A glutamate projecting from a loop, beside a patch of tryptophans and other aromatic residues, marked the binding site on the target, an Activator of Hsp90 ATPase homologue 1/2-like C-terminal domain-containing protein from Geodermatophilaceae. Every verdict on binding here came from computation, as did every structure, and nothing was measured.

Target sequence: MTADGTDPDPVTRRGTVTRTADGRQRLEFRRSWPDPVEDVWAALTEPGRMVRWIGTYDGERAVGATGTFTMTQEEEQVGEPMTIRECDPPHRLVVEWTQQETEDWSVALDLWSEGGRTWLRFVQVFPADADVTDFAMGWHWYLEKFGAEVSGDPAPGDWDAFLAGTGPVYGRG

Starting minibinder, 76 residues: SEAARRARRLMRKVPHMVRGQLVRAFDDYEEKRAAGASSDELRAAVERVLRLLRRVRRRLSPDSYDALEAFFESLR

This is the structural model for those sequences.
Amino acid sequence: MTADGTDPDPVTRRGTVTRTADGRQRLEFRRSWPDPVEDVWAALTEPGRMVRWIGTYDGERAVGATGTFTMTQEEEQVGEPMTIRECDPPHRLVVEWTQQETEDWSVALDLWSEGGRTWLRFVQVFPADADVTDFAMGWHWYLEKFGAEVSGDPAPGDWDAFLAGTGPVYGRG
Amino acid sequence: SEAARRARRLMRKVPHMVRGQLVRAFDDYEEKRAAGASSDELRAAVERVLRLLRRVRRRLSPDSYDALEAFFESLR
Repeated sequence: MTADGTDPDPVTRRGTVTRTADGRQRLEFRRSWPDPVEDVWAALTEPGRMVRWIGTYDGERAVGATGTFTMTQEEEQVGEPMTIRECDPPHRLVVEWTQQETEDWSVALDLWSEGGRTWLRFVQVFPADADVTDFAMGWHWYLEKFGAEVSGDPAPGDWDAFLAGTGPVYGRG
Repeated sequence: SEAARRARRLMRKVPHMVRGQLVRAFDDYEEKRAAGASSDELRAAVERVLRLLRRVRRRLSPDSYDALEAFFESLR
């Protein structure tokens, strides 16, 4: 499926970028599924589910804890520190990857029930001058994989197929 | 070149969401080289590639990182 398709659900699938009050860039995705919020949360957080769409977390599963996160859906599987900043099941997860030469990555995920569906809001904030497009495409790909895990949505193709279909949506060839 | 093809294969090991910037920086270097850009322009383009590579250091194995770094350093 190309990324150019319009979802008949009023929620758009692509990420949007806006400016924060302090001039940074805010990438946001919104998605929804008919599944109950607890089931979507399980897909987001349970090890046997996570591994099918993004990767593994090895370590203490508590707010403030830092464990090793490995993106197992990439060609090289390199563990990196990830800190759990907030965890309020089944509604909110904030995680942070520590970077040595760049700003830390921080991702906030919110789930709520509305209109008989579970909604997800994914947010990552970047510096004012960052080029966020590659992050947007990468997270778009991972969120397609997440939807497949959650609700059996069509899985995305491999990265090259996804880029060819979705790249134009983000102004990439 | 064979070395450039190997470098592009190694760049595929960079995670998807941070790979594109690096690939495009190297594309820019190659385009400038083919267009006969000055040594200073080419050196600056290589420096941009090296800066982007350093940003993904923790996302590559040490062997992959070292091989890419050595290749890009050789272009200075």

The binder's loop residues H16, M17 and V18 lay across the target's aromatic patch, with H16 also meeting that glutamate, E74. Binder helix 2 faced target D131 and D134, helix 3 ran beside the target's Q100–T102 loop, and helix 4 reached target E76. Each candidate was made from the current lead, initially this design.

The first candidate, R54H with R58L in helix 3, was about as likely to bind as the start, by the model. H54 hydrogen-bonded to target E101, which the arginine had rested against, and position 58 shifted from target Q100 to Q99. Neither swap was kept.

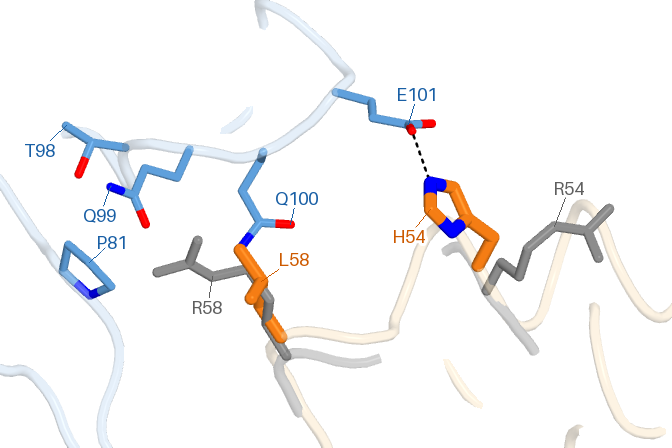
R54H and R58L near target Q99, Q100 and E101, with old side chains gray, new ones orange and target residues blue. Each close-up shows one of several predicted models, with close polar atoms joined by dashes; the text counts only contacts that most of the models share.

Combining H16Q, R55K and R59Y was predicted to weaken binding greatly. In the binder's loop, Q16 stayed against target W141 and W159 but lost E74. In helix 3, K55 only grazed target T102, and Y59 gave up the salt bridge to target E80, although binder R58 formed one instead. Any of these losses could have contributed.

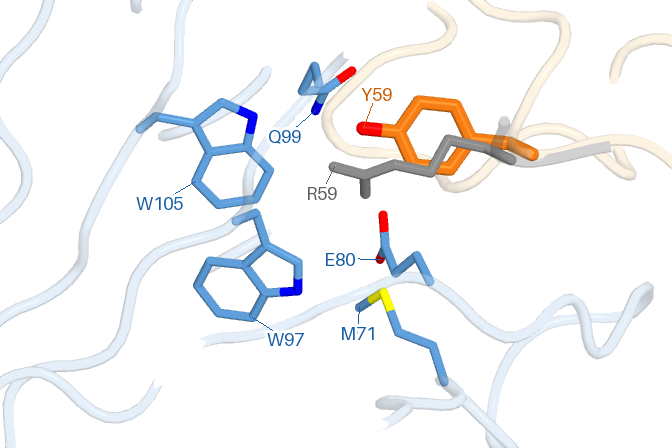
R59Y with target E80, Q99 and W105.

With H16Y and G20H, the binder was far less likely to bind, by the model. Y16 retained the histidine's partners and added target Y142, while H20 in helix 2 met target D134 and R172. These added contacts did not explain the decline.

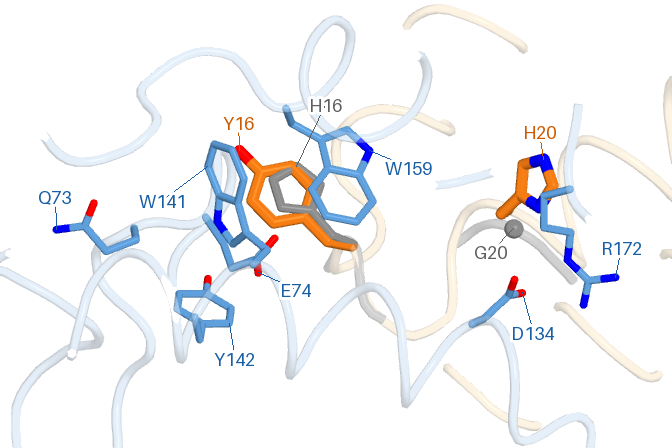
H16Y and G20H among target E74, D134, Y142 and R172.

S64T, in helix 4, was predicted to strengthen binding and gave the new current lead. Serine and threonine both hydrogen-bonded to target E76, so the contacts showed no cause. The branched threonine may have held its hydroxyl more steadily toward the carboxylate.

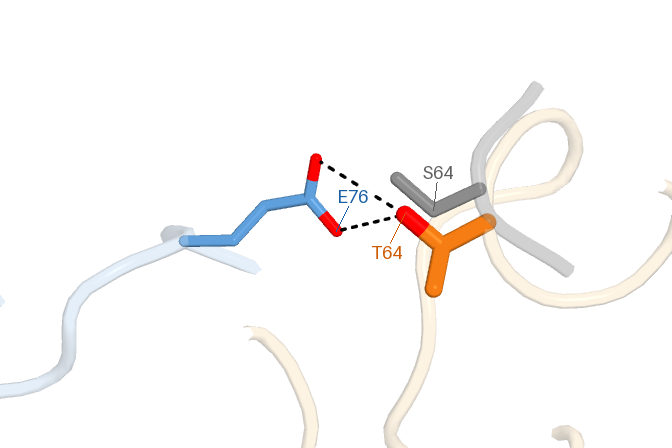
S64T beside target E76.

Weaker binding was predicted for R19H with R55K. In helix 2, position 19 lost its faint contact with target W159, while K55 settled against target T102 where arginine had skimmed Q99 and E101. Removing a positive charge near an acidic surface was a possible cause, though not an isolated one.

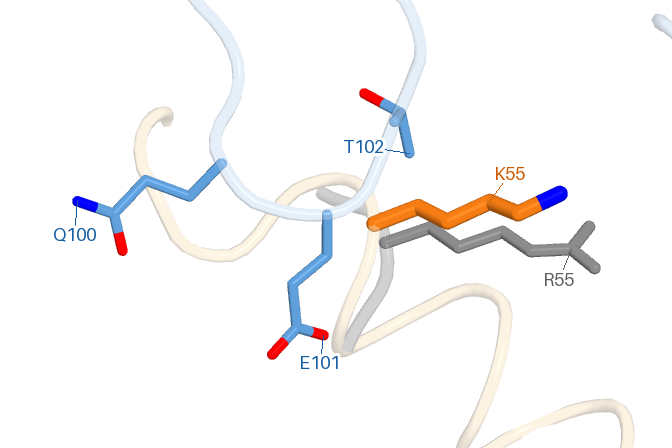
R55K beside target Q100, E101 and T102.

G20V alone left the binder less likely to bind, by the model. Where glycine had hardly reached target D134, valine lay against D134, M137 and W159. However, the salt bridge from binder R12 to target D160 disappeared, as did the backbone hydrogen bond between binder Q21 and target D134, perhaps outweighing the gain in this setting.

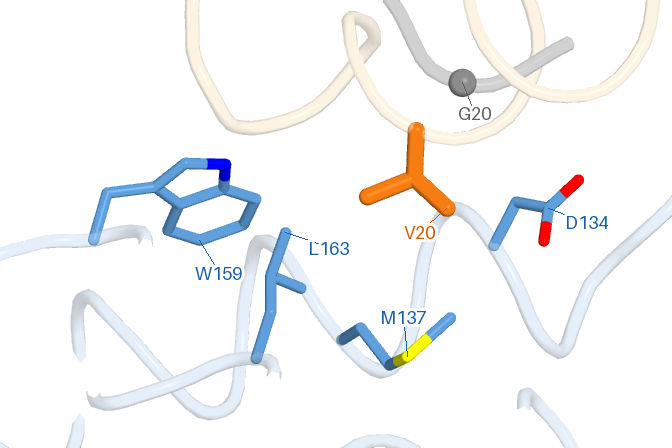
G20V with target D134, M137 and W159.

The loop swap M17I was predicted to weaken binding. Isoleucine kept target G138, W139 and Y142 and exchanged F135 for M71, while binder H16 and Q21 gained contacts. Nothing in this clearly accounted for the result.

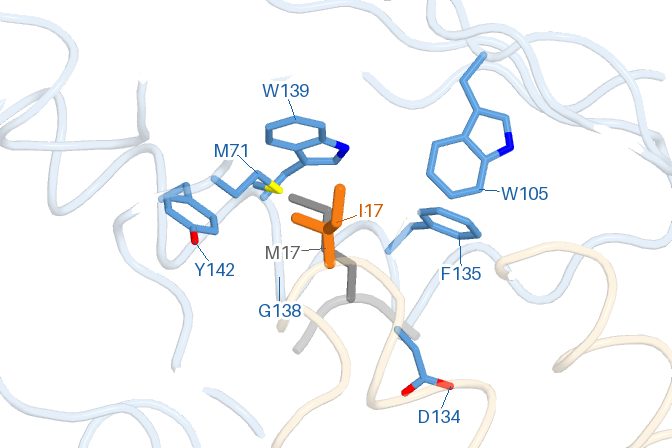
M17I among target M71, F135, W139 and Y142.

R55Q left predicted binding essentially unchanged and was not retained. Glutamine rested on target T102, replacing the arginine's glancing contacts, and binder R54 gained a salt bridge to target E101, with no evident net benefit.

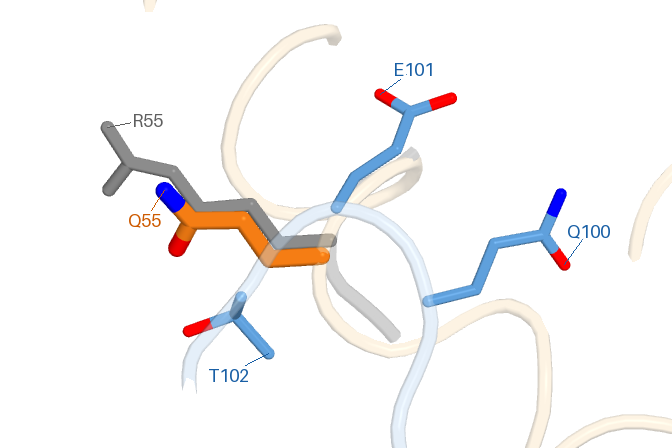
R55Q near target E101 and T102.

A candidate carrying R24Y, R55K and R58M was less likely to bind, by the model. Tyrosine in helix 2 replaced a like-charge encounter with target R172 by a hydrogen bond, but forfeited salt bridges to target D131 and D134. K55 and M58 met target T102 and Q99, respectively. The lost charge pairs offered a plausible, unproven explanation.

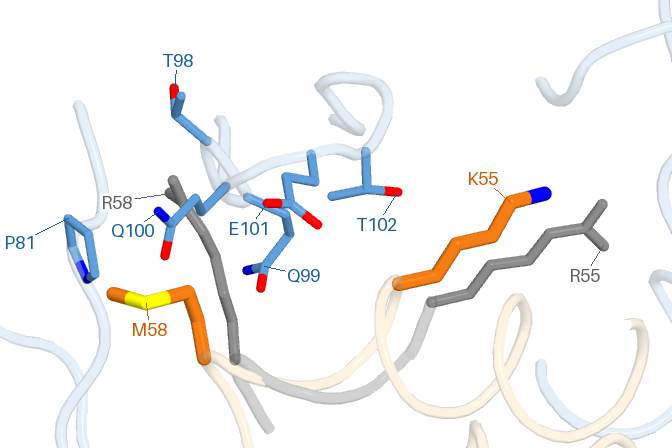
R55K and R58M along target Q99 to T102.

Together, M17I and G20V were predicted to strengthen binding, although each had been unfavorable alone. I17 now touched both M71 and W105 of the target, and V20 again covered D134, M137 and W159. Binder R19 gained a salt bridge to target E74, while the R12 and Q21 bonds were lost as with G20V alone. The two branched side chains may have seated the loop in a way neither managed singly. Both entered the current lead.

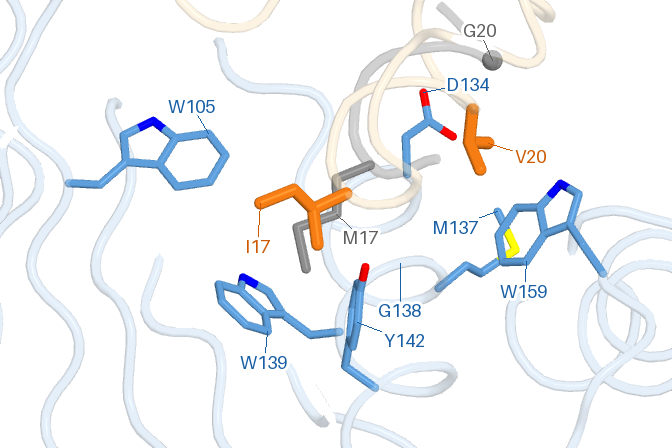
M17I and G20V with target W105, M137, W139 and W159.

Adding H16K, R48K and R55Q made the binder more likely to bind, by the model, and all three were carried forward. K16 preserved the backbone hydrogen bond to target E74 and added a salt bridge, while lying along W141 and W159, a combination suited to lysine's charged tip and hydrocarbon stem. In helix 3, K48 maintained the bridge to target D131, and Q55 sat more closely against T102. No single swap could be credited.

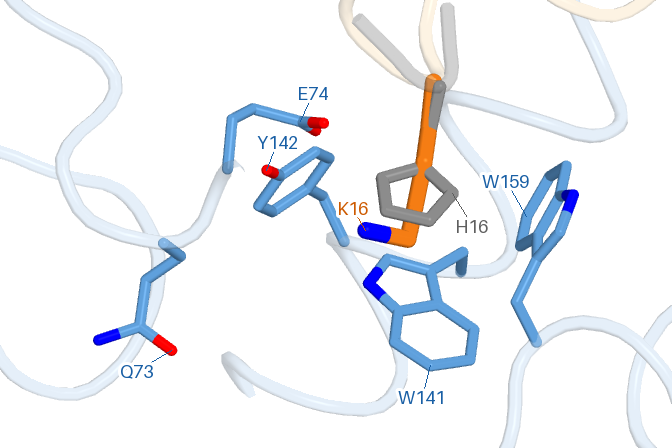
H16K with target E74, W141 and W159.

Q55H with R58Q made no appreciable difference to predicted binding. H55 remained against target T102, and Q58 went from arginine's simple contact with target T98 to hydrogen bonds with Q99 and the backbone of T98 and Q100. These may merely have replaced bonds to water. The current lead stood.

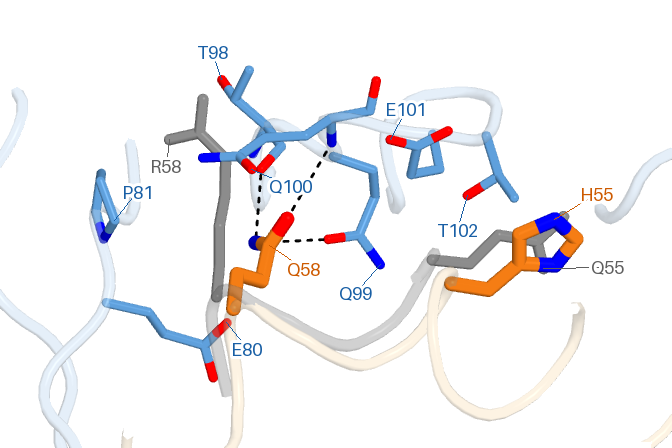
Q55H and R58Q beside target T98, Q99, Q100 and T102.

Much weaker binding was predicted for K16N, V18Y and R57D. N16 lost the salt bridge to target E74, Y18 put a larger ring against the valine's partners, target W105 and F135, and D57 lost a faint contact with Q100. Binder K48 and R54 also lost their salt bridges. Crowding, or a less positive binder facing an acidic site, could have been responsible.

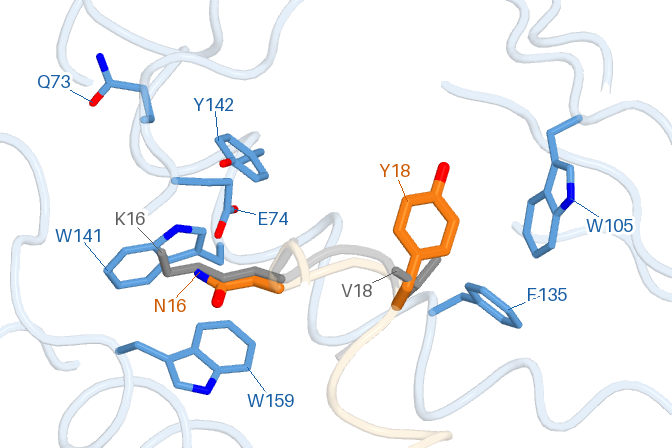
K16N and V18Y with target E74, W105 and F135.

The candidate with R19V, Q21Y and R54N was less likely to bind, by the model. V19 traded the salt bridge to target E74 for contact with W159, and N54 offered target E101 a hydrogen bond in place of a charge pair. Y21 kept the glutamine's neighbors, target D134 and F135. Lost positive charge was again a reasonable suspect.

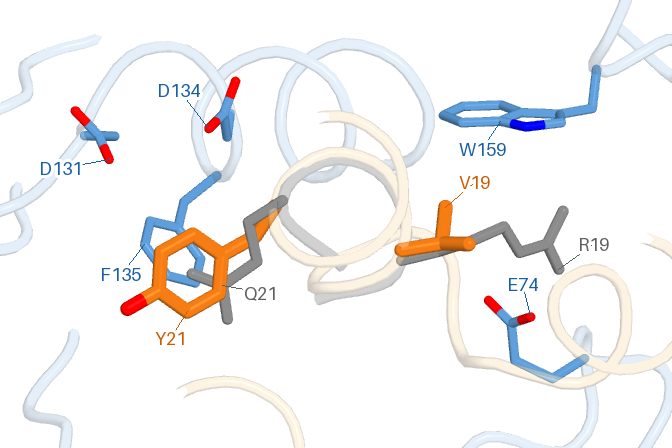
R19V and Q21Y near target E74, D134, F135 and W159.

The single swap K16E was predicted to weaken binding sharply. Lysine had paired with target E74, whereas with glutamate the binder could not be placed reliably, leaving its contacts unknown. Repulsion between the two carboxylates was the natural inference.

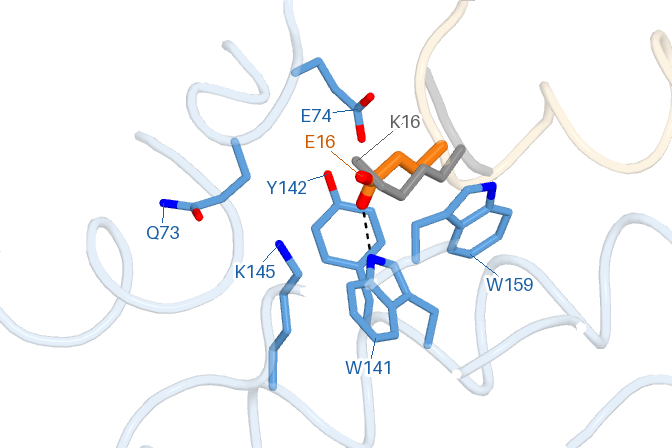
K16E with target E74, W141, K145 and W159.

R57M, in helix 3, left the binder about equally likely to bind, by the model, and was set aside. Both side chains only brushed target Q100, consistent with a peripheral position.

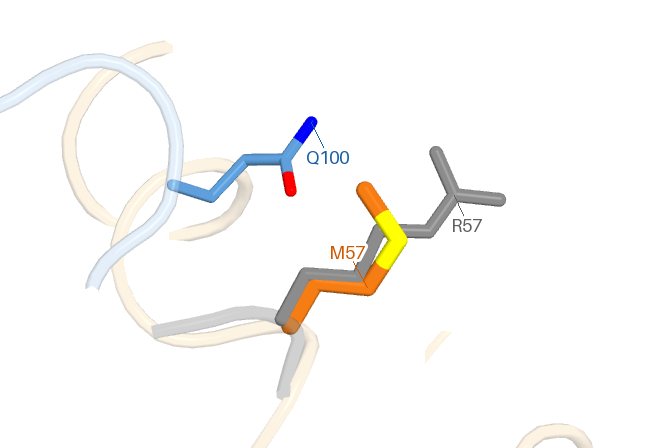
R57M beside target Q100.

Predicted binding held roughly level with K16V, and the current lead kept its lysine. Valine lost the salt bridge to target E74 but retained the backbone hydrogen bond and both tryptophans, adding target G138 and Y142. Nonpolar contact apparently compensated, so a positive charge here was not essential.

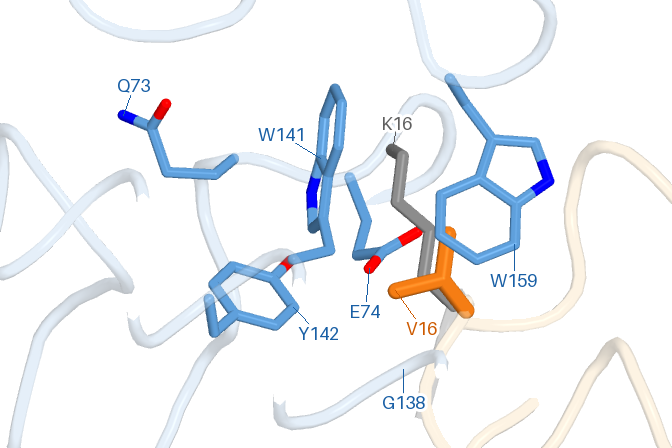
K16V among target E74, G138, W141, Y142 and W159.

K16R, V20G and Q55R together were predicted to weaken binding. R16 preserved the lysine's interactions and added a hydrogen bond to the backbone of target Q73. G20, however, surrendered target M137 and W159, R55 left T102, and binder K48 lost its bridge to target D131. Separating I17 from V20 may have mattered, in keeping with the result for M17I alone.

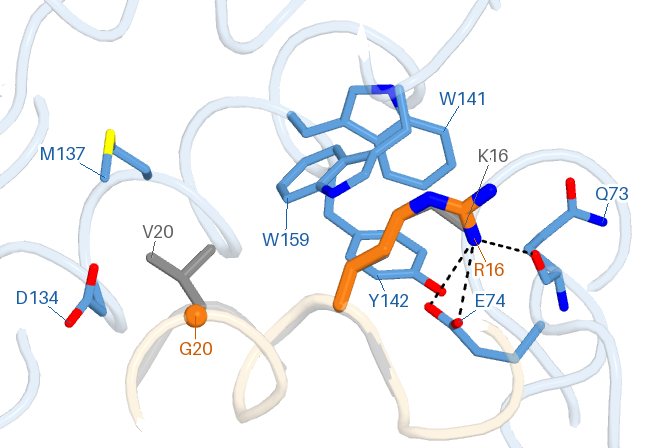
K16R and V20G with target Q73, E74, M137 and W159.

The best design overall carried H16K, M17I, G20V, R48K, R55Q and S64T. By the model, it was far more likely to bind than the start, and its interface was predicted with confidence.

Final sequence: SEAARRARRLMRKVPKIVRVQLVRAFDDYEEKRAAGASSDELRAAVEKVLRLLRQVRRRLSPDTYDALEAFFESLR

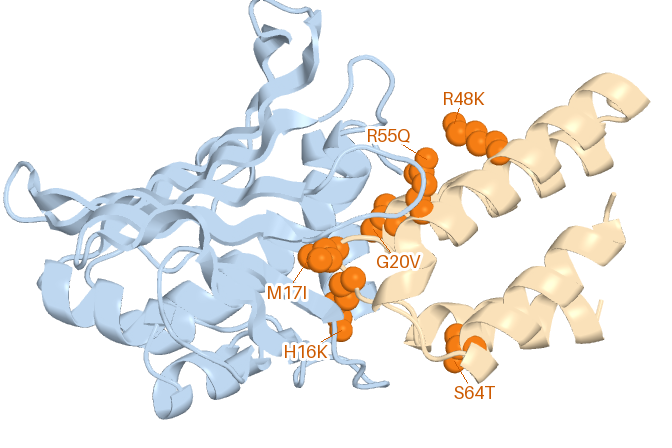
The whole final complex, with the target pale blue, the binder pale orange and side chains differing from the start as orange spheres.

The predictions favored a binder that covered the aromatic patch with compact nonpolar side chains and met the surrounding acids with positive ones. Binder positions 16 to 20 formed the center. Position 16 suited lysine or valine, each keeping a backbone hydrogen bond to target E74 while lying against W141 and W159. I17 and V20 were favored as a pair, with V18 resting on target W105 and F135. Around them, binder R19, R24, K48, R54 and R59 paired with target E74, D134, D131, E101 and E80, respectively, and threonine was preferred to serine at position 64, opposite target E76.

Binder positions 55, 57 and 58 accepted several neutral side chains without predicted gain. The clearest thing to avoid was glutamate at position 16, and taking I17 or V20 alone was also disfavored. Every candidate that introduced tyrosine fared poorly, as did those that removed R19, R24 or R59, though all of these carried several swaps, leaving the individual causes uncertain.